# Fitting a nanobody to the epsilon subunit of DNA polymerase III

This site asks a binder to cover aromatic and aliphatic side chains, spread over strands, helices and loops, while accommodating the charged groups among them. Burying hydrocarbon is generally favorable, but taking water away from a charge is costly unless a polar partner replaces it. The target is the epsilon subunit of DNA polymerase III from an unclassified member of the Parcubacteria, possibly just one domain of it.

Target sequence: MDFESLKKFNRETIEKMDPIGGLYFIFNDRQEIIFIGKSKNNKKELLKHLNNASNKSGCILKNNPTYFWTGFWLGSESLEDLIEIYNPICNK

The starting binder is a nanobody of 113 residues: DVQLVESGGGLVQPGGSLRLSCAASESISRLIPMAWYRQGPGEQRELVAVIYKGGIAGYADSVKGRFTISRDNAKNMVYLLMSNLRPEDTAVYYCNRNWGPPWGQGTQVTVSS

Folding the sequences together gives this model.
């Protein structure tokens, strides 16, 4: 996996983000996917996870979150289908 | 760093077809979504299509049913097959792993009679 293209899951990196909406993926240090989220402001939502301030933050934090990816949501995709195919640890 | 190079653009008539290519300089994990964007004259860059793991794809409403995104991980390639092209599809097309810079040079598509 090309992890140099992923951003580090830490406060310094997340605070530098533009406040964009869309999808985000969180990965652990073994390149396994922990969580898929969708938000109108991915920066704020990722900061909530760092602060253990969202419903899924507890699961995310205990699974060694190490990298994240953010990107785009077109609206035609199904978040349920993405969760099924990626099978992230914390999206149950 | 992985470099992404777009190609395959050109001048076509309305109703025509083109296939755009995005060549990556090295392997990109199939877990990372890949996307095509476009930017028309005087317009903001817009997301056109995304491909996820397992071939799951999303499309902007303006291109749904006419464009198909695909990915060949063995060749480090992402494609955009464009069919039934319209003048409003005229733009520079870009591929990317992430929203935001860096952007490649893009490939120009011009749809005109």
């Amino acid at each position: 996996m090309d992890f140099e293209s992923l951003k580090k899951f830490n406060r310094e990196t997340i605070e530098k983000m533009d406040p964009i909406g869309g999808l985000y993926f969180i990965f652990n240090d073994r390149q396994e996917i922990i969580f898929i989220g969708k938000s109108k402001n991915n920066k704020k939502e990722l900061l909530k996870h760092l602060n253990n301030a969202s419903n899924k933050s507890g699961c995310i934090l205990k699974n060694n979150p190490t990298y994240f990816w953010t990107g785009f949501w077109l609206g035609s995709e199904s978040l349920e289908d993405l969760i099924e195919i990626y099978n992230p640890i914390c999206n149950k | 760093d992985v470099q992404l190079v777009e190609s395959g653009g050109g001048l076509v008539q309305p109703g025509g077809s083109l296939r755009l290519s995005c060549a990556a300089s090295e392997s990109i994990s199939r877990l990372i979504p890949m996307a095509w964007y476009r930017q028309g004259p005087g317009e903001q860059r817009e997301l056109v299509a995304v491909i996820y793991k397992g071939g799951i794809a999303g499309y902007a409403d303006s291109v749904k049913g006419r464009f198909t995104i695909s990915r060949d991980n063995a060749k480090n390639m992402v494609y955009l097959l464009m069919s039934n092209l319209r003048p409003e599809d005229t733009a520079v097309y870009y591929c990317n792993r992430n929203w935001g810079p860096p952007w490649g040079q893009g490939t120009q598509v011009t749809v005109s009679s």

Every structure and binding outcome here is computed, and none is measured. Numbering runs sequentially along each chain, without an antibody scheme. Target residues are always labelled as such, and all others belong to the binder. A script picks the edits and applies them to the parent sequence, meaning the best design so far.

## 1. A35F+R97Y

A35 in CDR1 has no consistent partner. R97 in CDR3 forms a salt bridge with target D2, rests against target S5 and hydrogen-bonds through its backbone to target W69. There is reason to expect that A35F+R97Y makes binding much weaker.

F35 reaches target W69, but Y97 holds no lasting contact, the binder shifts, and L31 loses target F27 and Y86. Either the missing charge or the added bulk could explain the displacement.

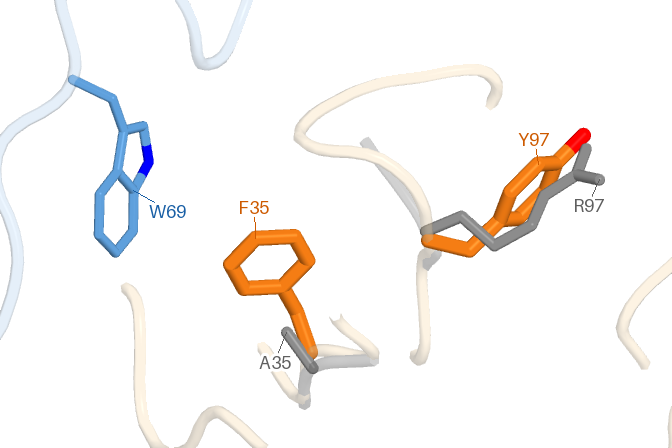
R97Y and A35F near target W69, with the old binder superposed on the new pose; close-ups show old side chains in gray, new ones in orange and target residues in blue. The close-ups each come from a single predicted structure, whose polar contacts are dashed; a bond that most other predictions lack is treated as absent in the text.

## 2. K53L+W99P

K53 in CDR2 lies against target I85 and Y86, hydrogen-bonding to the backbone of the former and through its own backbone to the latter. W99 in CDR3 contacts target I20 and F72. The variant's predicted affinity increases, and it becomes the parent sequence.

L53 gives up the hydrogen bond to target I85 but keeps the other interactions, while P99 retains target F72. Leucine plausibly suits this nonpolar helix surface without the cost of desolvating a charge, and proline may stiffen CDR3. The gain cannot be assigned to either alone.

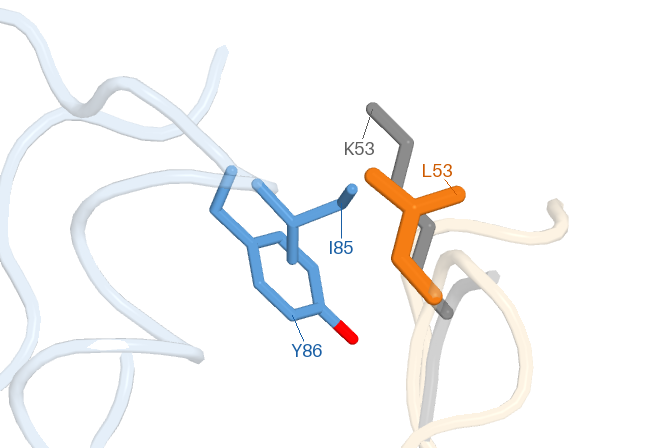
K53L beside target I85 and Y86.

## 3. I32Y+P99V

In the parent sequence, I32 of CDR1 nestles among target D2, F3 and L6, and P99 meets target F72. The computed verdict on I32Y+P99V is greatly reduced binding.

Y32 only grazes target S5, F27 and Q31, and V99 just brushes target T70. V50 gains target L74, but S29 leaves target F3, and L31 loses target F27 and its hydrogen bond to target Y86. Tyrosine may be too large to let CDR1 settle, and removing proline may loosen CDR3.

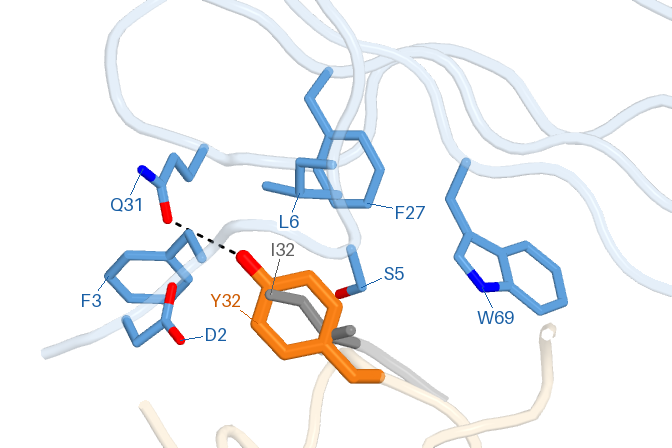
I32Y among target D2, F3, S5, L6, F27 and Q31.

## 4. I32W+Y52W

I32 contacts target D2, F3 and L6. Y52 in CDR2 sits among target L23, F25, L82 and Y86, and both touches and hydrogen-bonds to target E77. In the computational screen, I32W+Y52W is predicted to weaken binding sharply.

W52 keeps the hydrogen bond and adds target W69, and R97 finds a salt bridge with target E4. However, W32 now rests only on target M1, while S29 and L31 lose their packing against target aromatics. The larger rings seem to be accommodated at the expense of CDR1.

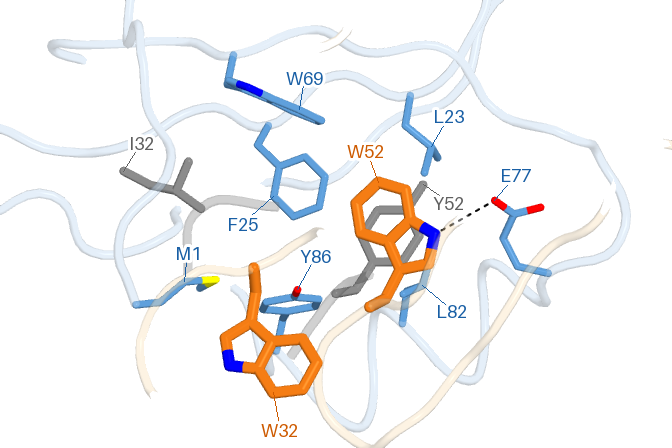
Y52W and I32W with target M1, L23, F25, W69, E77, L82 and Y86.

## 5. I28N+R97G

I28 in CDR1 lightly touches target D2. In this parent sequence, R97 hydrogen-bonds to target S5 and, through its backbone, to target W69. We can expect I28N+R97G to make binding much weaker.

N28 meets target M1 and bonds to the backbone of target D2. G97 preserves the backbone bond but has no side chain to offer target S5. Despite new contacts with target F27 and F72, S29 and I32 lose target F3, and Y52 loses target F25. The rearrangement probably sacrifices better packing than it creates.

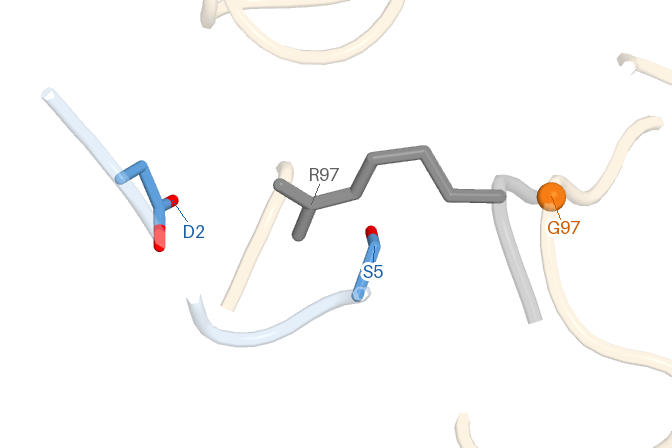
R97G beside target D2 and S5.

## 6. S27T+S29R

Both serines belong to CDR1, where S27 skims target D2 and S29 lies against target F3. The variant's modelled affinity decreases steeply.

T27 has no stable partner, R29 only brushes target Q31, and I32 also loses target F3. A small residue at position 29 may let the loop approach that ring more closely than a long, charged arginine does, though the threonine could contribute too.

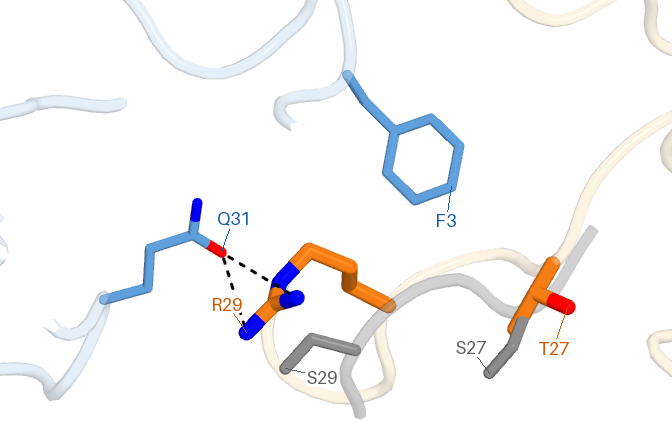
S29R and S27T with target F3 and Q31.

## 7. V50S+N98F

V50 in CDR2 makes glancing contact with target L74 and E77, as N98 in CDR3 does with target S5, L6 and W69. The predicted verdict on V50S+N98F is much poorer binding.

The variant cannot be placed reliably on the target, so there are no contacts to explain the result. Serine might remove nonpolar support beneath CDR2, or phenylalanine might crowd the interface.

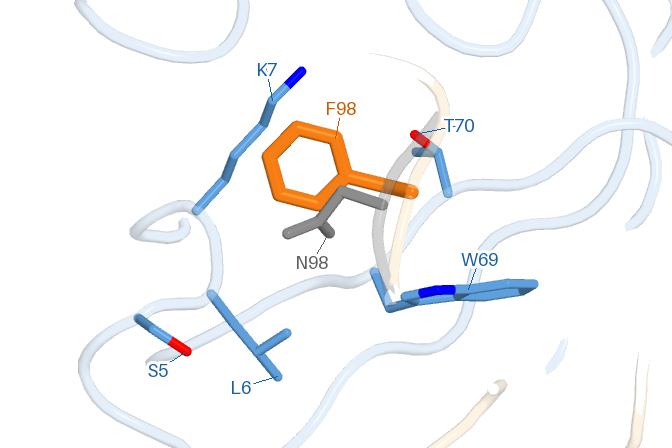
N98F, superposed on the parent sequence's pose, near target S5, L6, K7, W69 and T70.

## 8. I32L+I56V

I32 touches target D2, F3 and L6, while I56 in CDR2 spans target D81, L82 and I85 along a helix. The computation predicts that I32L+I56V weakens binding.

L32 keeps target F3 and L6 and exchanges target D2 for target F27. V56 reaches only target L82, and Y52 loses both its packing and its hydrogen bond with target E77. Valine, one carbon smaller, probably covers the helix less well, although the altered branching at position 32 may also matter.

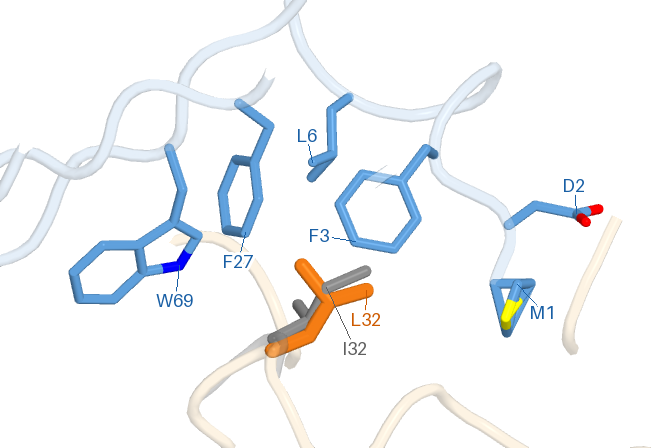
I32L among target M1, D2, F3, L6, F27 and W69.

## 9. Y52T+Y59H

Y52 occupies the patch formed by target L23, F25, L82 and Y86 and bonds to target E77. Further along CDR2, the backbone of Y59 bonds to target S76. There is reason to expect far weaker binding from Y52T+Y59H.

No trustworthy arrangement of the complex emerges. Threonine is too short to substitute for a tyrosine ring, whereas histidine could in principle keep a backbone bond. That makes position 52 the likelier cause, but the pair does not establish it.

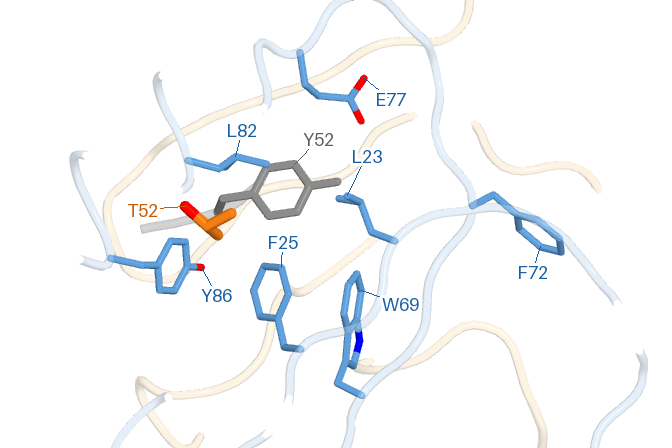
Y52T, superposed on the parent sequence's pose, with target L23, F25, E77, L82 and Y86.

## 10. R30P+G100D

R30 in CDR1 only grazes target Y86, and G100 in CDR3 has no regular partner. The variant's computed affinity increases, so both edits join K53L+W99P in the parent sequence.

D100 forms a salt bridge with target K7, a loop lysine, which offers a plausible source of the gain. P30 still only grazes target Y86. It might help by restraining CDR1, so the salt bridge cannot take sole credit.

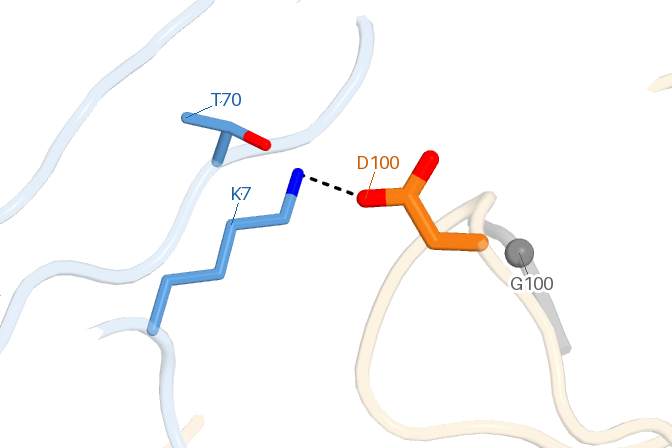
G100D near target K7 and T70.

## 11. I56T+N98Y

I56 covers target D81, L82 and I85, and N98 sits at the margin of target W69 and T70. The modelled verdict on I56T+N98Y is strongly reduced binding.

Y98 lies against target W69, G71 and F72 and adds hydrogen bonds there. Meanwhile, T56 holds only target L82, I32 loses target D2, and R97 loses its bond to target S5. The new contacts apparently cannot repay the reduced helix coverage, or the tyrosine itself disturbs its neighbors.

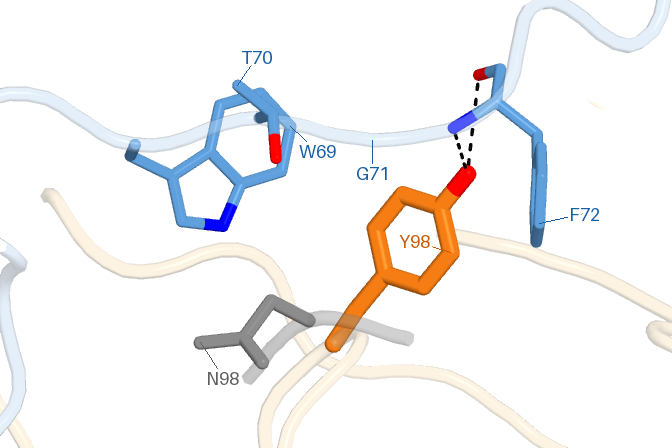
N98Y alongside target W69, T70, G71 and F72.

## 12. I32F+I56M

I32 sits against target D2, F3 and L6, and I56 against target D81, L82 and I85. In the screen, I32F+I56M is predicted to weaken binding greatly.

F32 contacts target F3, L6 and F27. M56 keeps the helix contacts and extends to target E77 and S78, while L31 loses target F3. These changes do not readily explain so large a drop. Isoleucine's compact, beta-branched shape may matter more than reach.

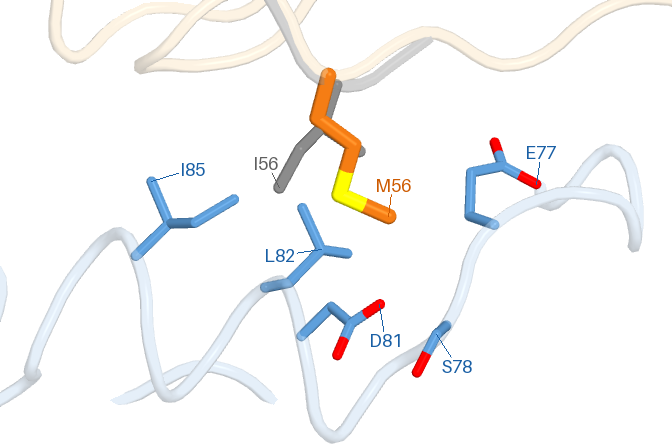
I56M with target E77, S78, D81, L82 and I85.

## 13. I28N+I32K

In the current parent sequence, I28 rests on target D2, and I32 on target D2, F3 and L6. The expectation is that I28N+I32K makes binding much weaker.

Neither new residue keeps a persistent contact, and L31 moves from target F3 and F27 to target M1. Lysine forms no salt bridge with target D2. Polar replacements probably deprive CDR1 of the nonpolar surface that seats it here.

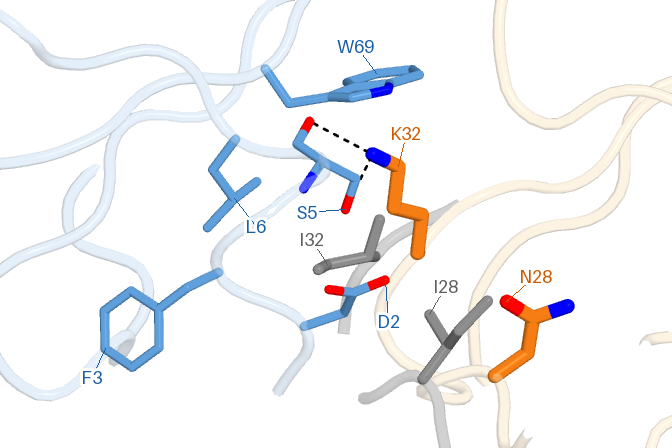
I32K and I28N with target D2, F3, S5, L6 and W69.

## 14. I28T+Y52F

I28 contacts target D2, while Y52 combines nonpolar packing with a hydrogen bond to target E77. The variant's predicted affinity decreases.

T28 still meets target D2. F52 keeps the tyrosine's neighbors and adds target W69, but lacks the hydroxyl needed to bond to target E77. Leaving that carboxylate beside a ring with no donor is a likely cost, though L31 also loses target F27 and the threonine may share responsibility.

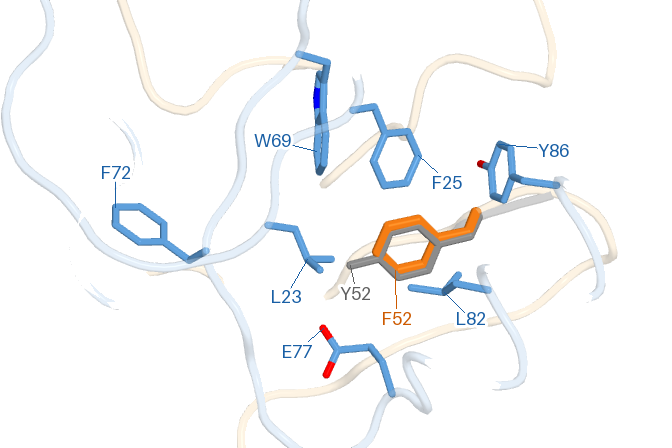
Y52F among target L23, F25, W69, E77, L82 and Y86.

## 15. I32M+G58K

I32 lies among target D2, F3 and L6, and G58 in CDR2 is just within reach of target L74, S76 and E77. The computed verdict on I32M+G58K is severely reduced binding.

M32 contacts target F3, L6 and W69. K58 presses against target S76 and E77 without forming a salt bridge. I56 loses target D81 and L82, and Y59 loses its backbone bond to target S76. A long side chain at position 58 may wedge CDR2 away, on top of any cost from methionine.

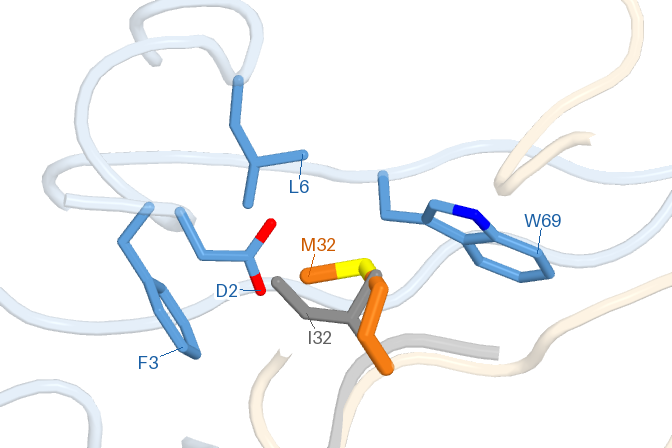
I32M beside target D2, F3, L6 and W69.

## 16. I28R+Y52W

I28 leans on target D2, and Y52 lies between the strand carrying target L23 and F25 and the helix carrying target L82 and Y86. The calculation predicts that I28R+Y52W weakens binding substantially.

R28 only skims target D2 and S5. W52 keeps the bond to target E77 and adds target W69 and F72, and P33, A35 and V50 also gain target F72. Yet S29 and L31 lose target F3, and I32 loses target D2. Both variants containing W52 shed CDR1 contacts, suggesting that the larger ring alters the fit, but each also carries a CDR1 edit.

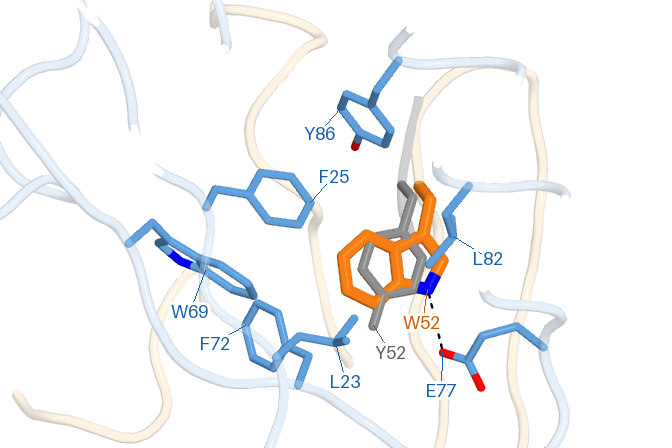
Y52W with target L23, F25, W69, F72, E77, L82 and Y86.

## 17. I32Y+P33N

I32 contacts target D2, F3 and L6, and its neighbor P33 lies against the rings of target F25 and W69. There is reason to expect that I32Y+P33N makes binding far weaker.

The binder's placement is too uncertain for its contacts to be read. Tyrosine may again fit poorly, while asparagine replaces a rigid, nonpolar ring with a more flexible, polar residue.

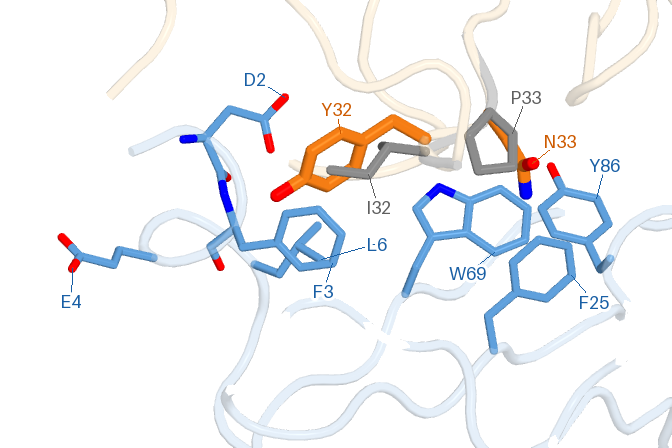
I32Y and P33N, superposed on the parent sequence's pose, with target D2, F3, L6, F25 and W69.

## What this target wants from a binder

The best design carries R30P+K53L+W99P+G100D. It is predicted to bind far better than the starting nanobody, and its interface is modelled with confidence.

Final sequence: DVQLVESGGGLVQPGGSLRLSCAASESISPLIPMAWYRQGPGEQRELVAVIYLGGIAGYADSVKGRFTISRDNAKNMVYLLMSNLRPEDTAVYYCNRNPDPPWGQGTQVTVSS

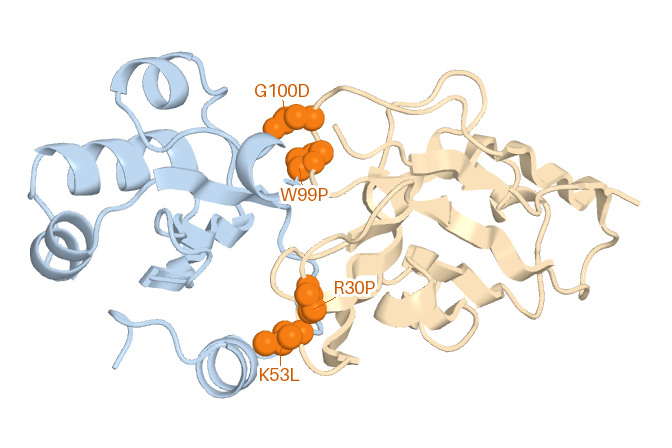
The whole final complex, with the target in pale blue, the binder in pale orange and the side chains of R30P, K53L, W99P and G100D as orange spheres.

Because the edits come in pairs, preferences at single positions remain inferences. In CDR1, the predictions favor a compact, mostly nonpolar surface: I28 at target D2, a small S29 at target F3, L31 across target F3, F27 and Y86, and P33 against target F25 and W69. Isoleucine is favored at position 32, beside target D2, F3 and L6, and every variant replacing it fares worse.

In CDR2, they favor tyrosine at position 52, with a ring for the hydrophobic patch and a hydroxyl for target E77. Aliphatic L53 and I56 cover the helix around target I85, and the backbone of Y59 bonds to target S76. In CDR3, they favor R97 bonding to target S5 and W69, and an acidic D100 opposite target K7. P99 joins framework Y37 and L47 around target F72.

The predictions argue against bulky or charged replacements at positions 29, 32 and 58, polar ones at 28, aromatics at 98 and shorter side chains at 52 and 56. Above all, they favor keeping CDR1 and CDR2 seated together, since variants that gain new contacts while loosening either loop are consistently predicted to bind more weakly.